# Reshaping a minibinder against a Microbulbifer response regulator

The binder covers a surface built from two helices and the loops beside them on a DNA-binding response regulator from Microbulbifer. Leucine, phenylalanine and proline side chains form a nonpolar patch there, bordered by charged and polar groups. All structures come from modelling, and every binding outcome is a prediction rather than a measurement.

Target sequence: MKPVSGYRILLLEDDQQLAELTLRFLSTRRCEVIHAASGKDFLKALHHRDYDLIIADVVLPDASGLQLLEQCRHQINCPLIFLSALSSVSDQVTGLDLGACDYLVKPVDPELLWAKITANIRNAKRPTLVSDICFGPLQIDLTTRAASIYGDVIELTANEFDLLLIFAEQPTQLLSREYLFRRVIGREFDGLDRVVDMRVSRLRKKLDSFNDGVAIRSIRGRGYALHTTAGNG

The starting minibinder, 82 residues long: DESDLDEIVEILEARFADLVAKAESSSDDDSEEIILELEFYIAQLRNYIRTLERRPHRGPASPDIIRRLRELLRRLRRRRRR

A model of the two together, with the target as the first chain:
Amino acid sequence: MKPVSGYRILLLEDDQQLAELTLRFLSTRRCEVIHAASGKDFLKALHHRDYDLIIADVVLPDASGLQLLEQCRHQINCPLIFLSALSSVSDQVTGLDLGACDYLVKPVDPELLWAKITANIRNAKRPTLVSDICFGPLQIDLTTRAASIYGDVIELTANEFDLLLIFAEQPTQLLSREYLFRRVIGREFDGLDRVVDMRVSRLRKKLDSFNDGVAIRSIRGRGYALHTTAGNG
Amino acid sequence: DESDLDEIVEILEARFADLVAKAESSSDDDSEEIILELEFYIAQLRNYIRTLERRPHRGPASPDIIRRLRELLRRLRRRRRR
């Protein structure tokens, strides 16, 4: 019997131990998980059922997940997330250009994986633009360039909005100063420029003015990450 | 490239400490879910380490980085149940 309140997820992963733990994790979130260990099993699963979301590894022993997506993209009627140990910019760009909704690099925080699953399923069900970004109580409307926490608008400069958007595109992941500098300024980081640190400080101060919501955590000497401040156990 | 891997190791060590602390401070019911999340994280790390050891495009990672990741994996697996 199909779970009343859960999602149906197709998991393409050849590592049996990882697949089993992924299935068990998603089951705690009331998901029904169909596991395909190969490209052939994946194609069979696509023909048998509809899915709310697909999680696929890029590297498989008998195929590339990127090549597989290219072959069958017209048969896929739901969002797809790549979850891969390969982190190159080229692989990530290729996956997204082929129509994947997200590309996550292992090891991914289980809370982030779940947030991405729910966000992508929700966005696929919207009749309007897929331009909204949500992370916990944070909501970003790309059309109006407005951000809010629990529905309360955050007053941001254009630079602060762009920086928040960069964080919200990859929540909980550590973003290096080099990466942020390149995304914000558009040129190579020279190691001495403090503009990123100043902009993060201003943005963090504005986020911290809310009693609860999201915060930017600094990892000493390494960079920054966006997290929820929810401590509800 | 190797500096990127050192940064990844430091991030993973910090995340491991956070997950262990969360598991140790939780109630029994929450502890089972957190332990499962930790086991899922460990499985991903193991898969990641194997990929680094056999990188098809760049050759194997530095022996120092692989050793640090394997030590992290061993520490994660030694975690005791309450």

The binder initially lays its second helix across this surface, with its first helix touching the edge near target Pro107 and Asp109. Each mutant is made from the running best and compared with it.

## Glu7→Arg, Leu12→Glu, Glu37→Asp and Ala43→Leu

This mutant is predicted to bind worse, and the starting design stays the running best. No reliable pose emerges, so only the old contacts offer clues. In the binder's first helix, Glu7 has no steady partner, while Leu12 rests on target Pro107, a poor neighbour for a carboxylate. In the second, a shorter Asp37 may miss the salt bridge to target Arg29, and Leu43 may crowd target Leu18.

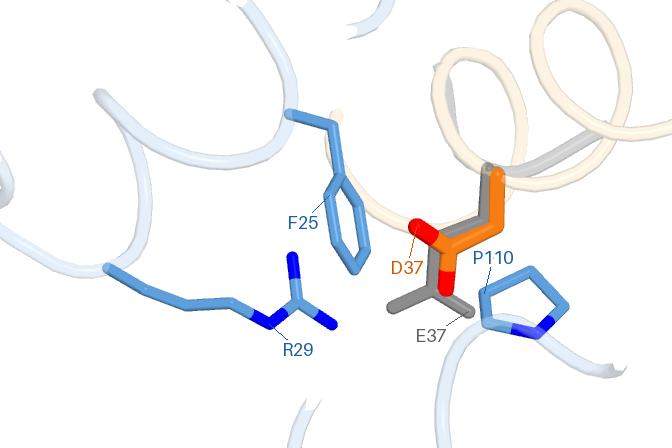
Binder Glu37→Asp beside target Phe25, Arg29 and Pro110, with the old side chain gray, the new one orange and target residues blue. Throughout, dashed lines are the polar contacts of just the one model drawn; the discussion ignores those that don't recur across predictions.

## Glu10→Asp, Lys22→Arg, Phe40→His and Arg50→Lys

Predicted affinity decreases sharply, and the mutant is dropped. Its placement on the target is uncertain. Three substitutions preserve charge, including the one at binder Arg50, which pairs with target Asp15. The likeliest culprit is the fourth: binder Phe40 nestles among target Leu18, Leu21, Thr22, Phe25, Pro110 and Leu113, a greasy pocket ill suited to histidine's smaller, polar ring.

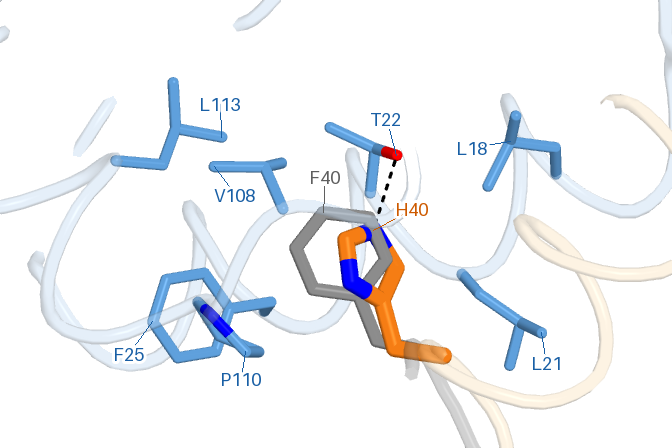
Binder Phe40→His among target Leu18, Leu21, Thr22, Phe25, Pro110 and Leu113.

## Asp1→Gly and Tyr48→Arg

The pair is predicted to boost binding and is carried forward. Binder position 1 has no steady contact either way. Tyr48, in the second helix, lay against target Ala85, Lys106 and Pro107. Arg48 still touches the first two, hydrogen bonds to their backbones and also bonds to target Ser87. A long hydrogen-bond donor plausibly suits these loops, though it is not tested alone.

Nearby, binder Tyr41, Gln44 and Leu45 gain contact with target Val108, Lys106 and Pro107, respectively. Salt bridges from binder Arg15 to target Asp109 and binder Glu39 to target Arg24 disappear.

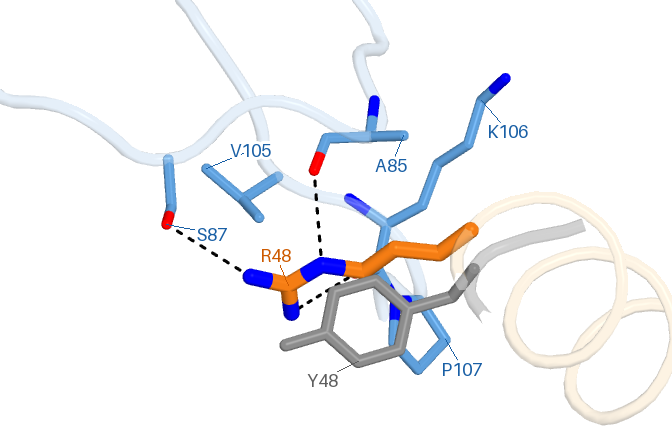
Binder Tyr48→Arg with target Ala85, Ser87, Lys106 and Pro107.

## Arg15→Thr, Tyr41→Phe and Ala43→Glu

This mutant is superior by the score and becomes the running best. In the binder's first helix, Thr15 settles against target Asp109, which Arg15 had come to only graze. Phe41 keeps the tyrosine's contacts with target Pro107, Val108 and Asp109. Glu43 extends beyond alanine's partner, target Leu18, to Gln17 and Leu21, although its charge approaches target Asp15, and binder Asn47 loses packing there. Broader coverage may outweigh the repulsion, but the credit cannot be divided.

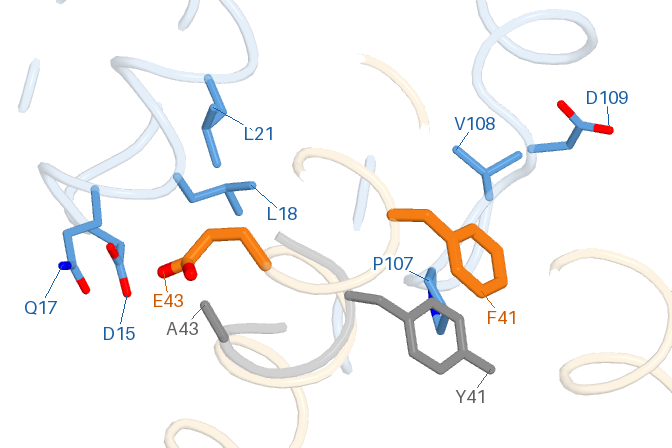
Binder Tyr41→Phe and Ala43→Glu with target Asp15, Gln17, Leu18, Leu21 and Pro107 to Asp109.

## Leu5→Val and Leu52→Asn

These substitutions are predicted to diminish binding, so neither is kept. Binder position 5 stays clear of the target. Late in the second helix, Leu52 only brushed target Ala85 and Leu86, whereas Asn52 hydrogen bonds to the Ala85 backbone. However, binder Arg48 loses its own bond to that backbone, and binder Thr15 leaves target Asp109. The new bond appears merely to replace an existing one.

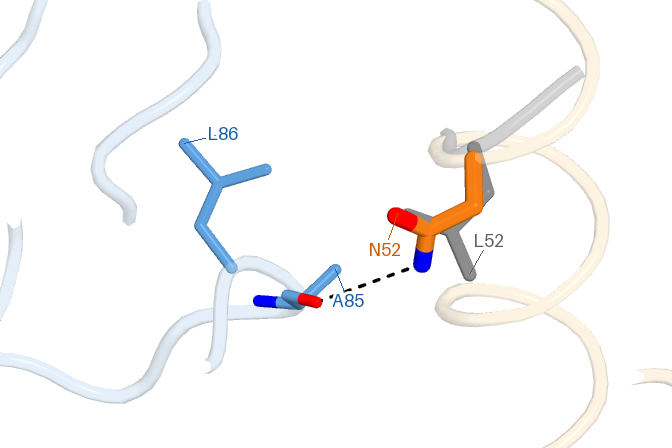
Binder Leu52→Asn next to target Ala85 and Leu86.

## Glu43→Gly and Arg55→Glu

Predicted affinity is essentially unchanged, and the running best stands. Binder Gly43 gives up most packing against target Gln17, Leu18 and Leu21, but also removes the repulsion with Asp15. In the loop after the second helix, binder position 55 trades target Leu86 for Val59. Binder Leu36, Arg46 and Asn47 pick up contacts with target Phe25, Gln17 and Asp15, respectively, so gains and losses may cancel.

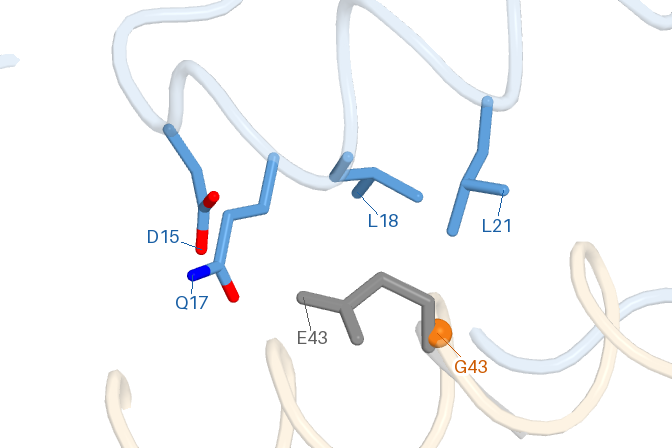
Binder Glu43→Gly near target Asp15, Gln17, Leu18 and Leu21.

## Phe40→Tyr, Glu43→Gln and Leu45→Phe

The mutant scores below the running best and is set aside. Binder Tyr40 retains the pocket contacts and adds a hydrogen bond to target Thr22. Gln43 keeps its packing without repelling target Asp15, and Phe45 sits on target Pro107 as leucine did. These contacts do not explain the decline. One possibility is that burying a hydroxyl costs more than its hydrogen bond repays.

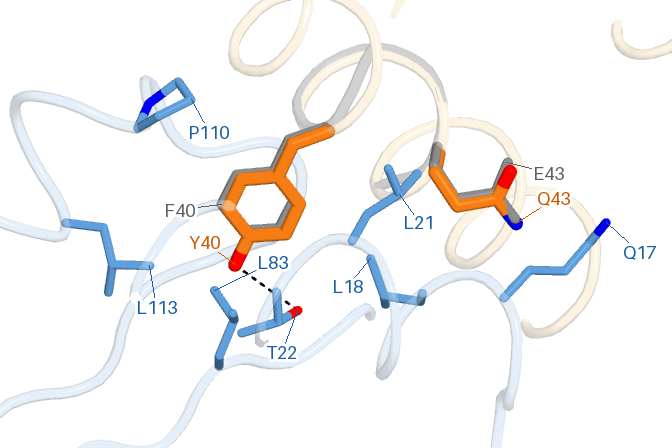
Binder Phe40→Tyr and Glu43→Gln with target Gln17, Leu18, Leu21, Thr22, Pro110 and Leu113.

## Leu36→Ile, Phe40→Lys and Leu45→Tyr

This combination is predicted to bind far worse and is discarded. The model cannot place it with confidence. Binder Leu36 and Leu45 had rested on target Arg24 and Pro107, and both change shape. Lys40 probably matters more, since it would exchange an aromatic ring for a positive charge in a largely nonpolar pocket.

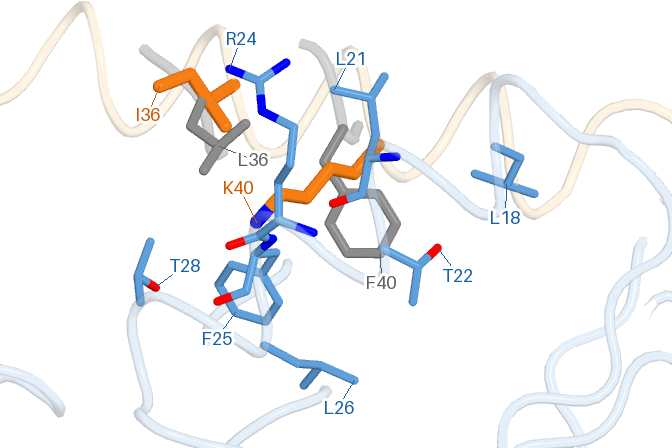
Binder Phe40→Lys and Leu36→Ile, laid onto the earlier design's pose, with target Leu18, Leu21, Thr22, Arg24 and Phe25.

## Phe40→Ser and Arg50→His

Predicted affinity decreases steeply, leaving the running best in place. No dependable complex is obtained. Binder Ser40 would leave the pocket mostly empty, while the shorter, usually neutral His50 is unlikely to reproduce arginine's salt bridge with target Asp15. Both losses could contribute.

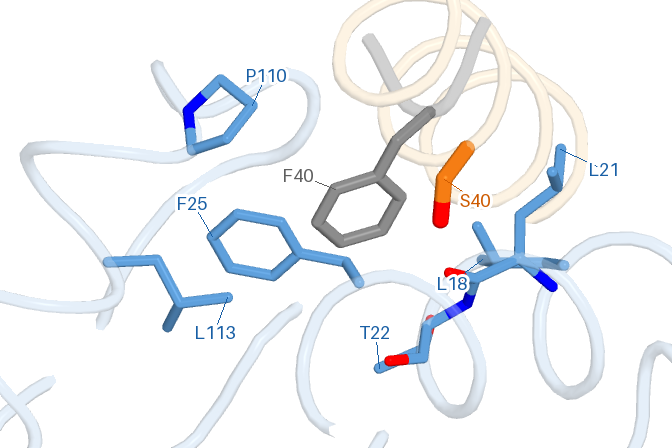
Binder Phe40→Ser, laid onto the earlier design's pose, among target Leu18, Leu21, Phe25, Pro110 and Leu113.

## Lys22→Val, Asp30→Lys, Phe40→Tyr and Glu43→Asp

The mutant is far inferior by the score and goes no further. Its pose is unresolved. Binder Lys22 only skimmed target Glu111 and Asp30 had no steady contact, so suspicion falls on the other two substitutions. Tyr40 again brings a hydroxyl to the pocket, and Asp43 would keep the negative charge near target Asp15 with less chain for packing.

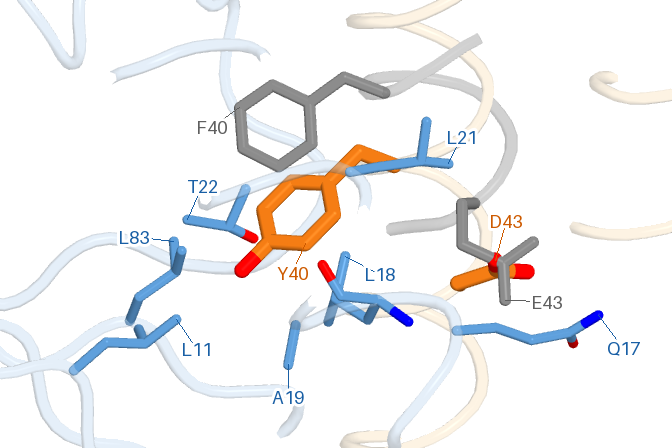
Binder Phe40→Tyr and Glu43→Asp, laid onto the earlier design's pose, with target Gln17, Leu18, Leu21 and Thr22.

## Leu19→Val, Glu33→Lys, Glu37→Arg and Phe40→Tyr

Together these are predicted to diminish binding, and none is retained. Binder Val19 remains marginal, and Lys33 loses a faint contact with target Arg29. Binder Arg37 gives up glutamate's contacts with target Phe25 and Arg29, but forms a salt bridge with Asp109 and lies against Pro110 and Glu111. Tyr40 again bonds to target Thr22. Either the exchange at 37 or the hydroxyl could be costly.

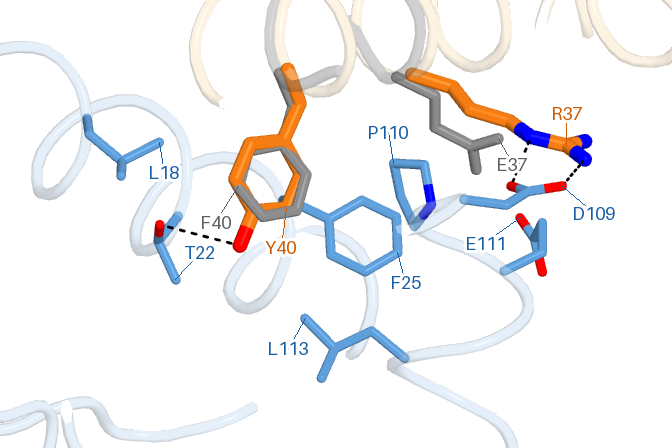
Binder Phe40→Tyr and Glu37→Arg with target Thr22, Phe25, Asp109, Pro110 and Glu111.

## Leu19→Met, Glu33→Thr and Leu36→Lys

This mutant scores level with the running best and is not adopted. Binder Met19 makes fuller contact with target Pro110 than leucine did. Early in the second helix, Thr33 and Lys36 both meet target Thr28, replacing a slight contact with Arg29 and packing on Arg24. This rim of the interface seems to accept different chemistries.

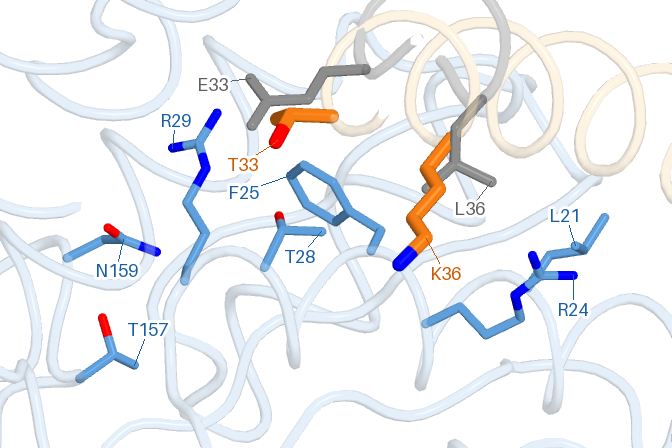
Binder Leu36→Lys and Glu33→Thr near target Arg24, Phe25, Thr28 and Arg29.

## Phe40→Tyr, Phe41→Tyr and Leu45→Tyr

The triple tyrosine mutant is predicted to bind much worse and is rejected. All three binder positions keep their partners: the pocket for 40, target Pro107 to Asp109 for 41, and Pro107 for 45. Tyr40 also bonds to target Thr22. Contacts alone do not account for the drop, though three added hydroxyls at a mostly nonpolar interface may be costly to strip of water.

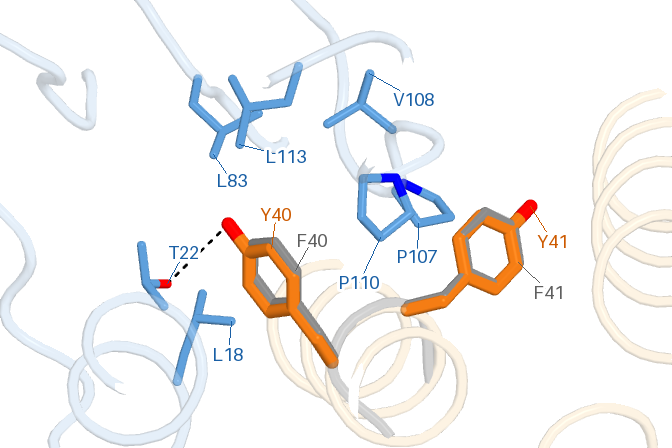
Binder Phe40→Tyr and Phe41→Tyr with target Leu18, Thr22, Pro107, Val108, Pro110 and Leu113.

## Glu37→Trp and Arg55→Glu

Predicted binding holds about steady, so the running best remains. Binder Trp37 spreads over target Phe25, Pro110 and Glu111, losing both the salt bridge to Arg29 and the repulsion with Glu111, effects that may offset each other. Binder Glu55 again moves to target Val59, while binder Arg58 takes over the contact with Leu86.

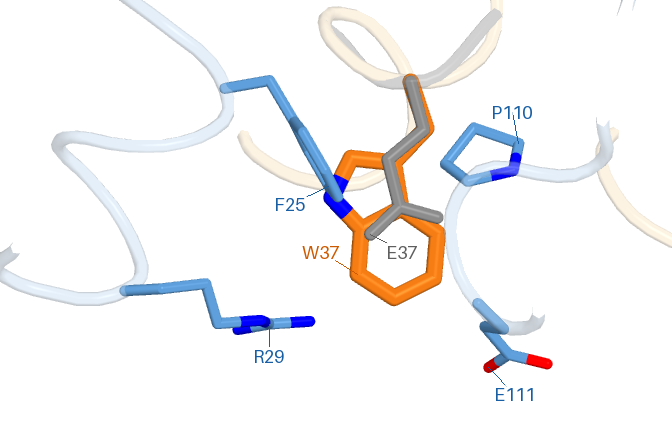
Binder Glu37→Trp beside target Phe25, Arg29, Pro110 and Glu111.

## Leu12→Phe and Arg55→Val

The pair is inferior by the score and is left behind. Binder Phe12 touches target Pro107 just as leucine did, gaining no partner for its bulk. Binder Val55 hardly reaches target Val59 and Leu86, whereas arginine lay against Leu86. Glu55 also gave up Leu86 without a net penalty but did pack on Val59, so a loop side chain too short for either may be the problem, as may the larger ring at 12.

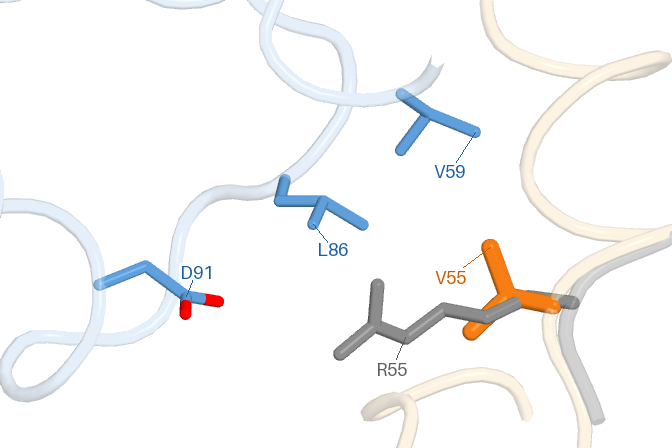
Binder Arg55→Val near target Val59, Leu86 and Asp91.

## Leu12→Ile, Glu33→Asp, Ile35→Ala and Glu37→Gln

Predicted affinity increases, and this mutant becomes the running best. Binder Ile12 keeps the contact with target Pro107, and position 35 has no steady partner before or after. Binder Gln37 still covers target Phe25 and Pro110, but now hydrogen bonds to Glu111 instead of repelling it. Binder Asp33 takes over the salt bridge to target Arg29, though it too lies near Glu111.

This division of labour may explain the gain, but no substitution is isolated. Elsewhere, binder Leu36 gains target Phe25, binder Arg58 pairs with target Asp91, and binder Arg55 leaves target Leu86.

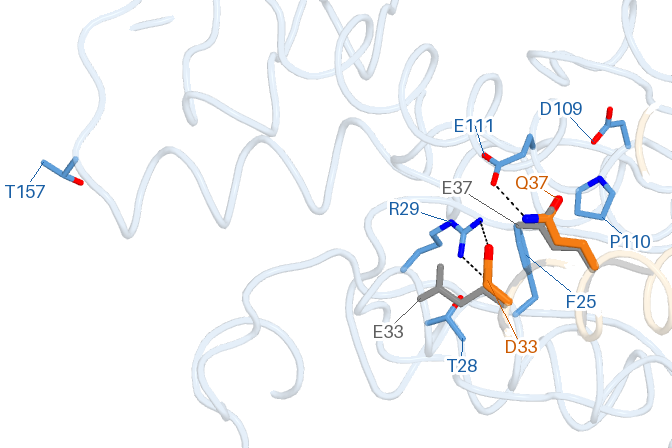
Binder Glu37→Gln and Glu33→Asp with target Phe25, Arg29, Pro110 and Glu111.

## The final design

That last mutant is the best overall. It is predicted to bind far better than the starting design, with a confidently modelled interface. It carries Asp1→Gly, Leu12→Ile, Arg15→Thr, Glu33→Asp, Ile35→Ala, Glu37→Gln, Tyr41→Phe, Ala43→Glu and Tyr48→Arg.

Final sequence: GESDLDEIVEIIEATFADLVAKAESSSDDDSEDIALQLEFFIEQLRNRIRTLERRPHRGPASPDIIRRLRELLRRLRRRRRR

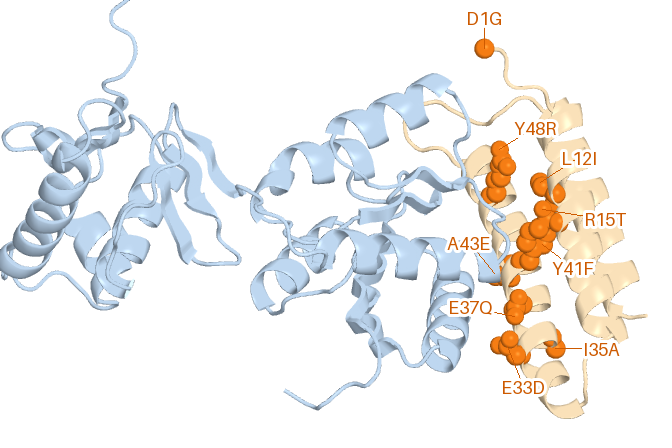
The whole final complex, with the target pale blue, the binder pale orange and side chains that differ from the start as orange spheres.

## What this target wants from a binder

The predictions favor a helix anchored by phenylalanine at binder position 40, in the pocket lined by target Leu18, Leu21, Phe25 and Leu113. Every mutant with histidine, lysine, serine or tyrosine there scores lower, though each carries other substitutions too. Around target Pro107, they favor nonpolar side chains: binder Phe41 and aliphatic residues at 12 and 45.

The borders call for matched polar groups. Binder Gln44 and Arg48 hydrogen bond to the target's loop backbone, while binder Arg46 and Asn47 engage target Asp15. At the other end, the favored arrangement is an acid at binder 33 for target Arg29 and a neutral amide at 37 for target Glu111. Binder positions 19, 36 and 43 appear more forgiving.

The predictions argue against shrinking the anchor, putting charge or hydroxyls into the nonpolar centre, and adding a hydrogen bond at the expense of one already there.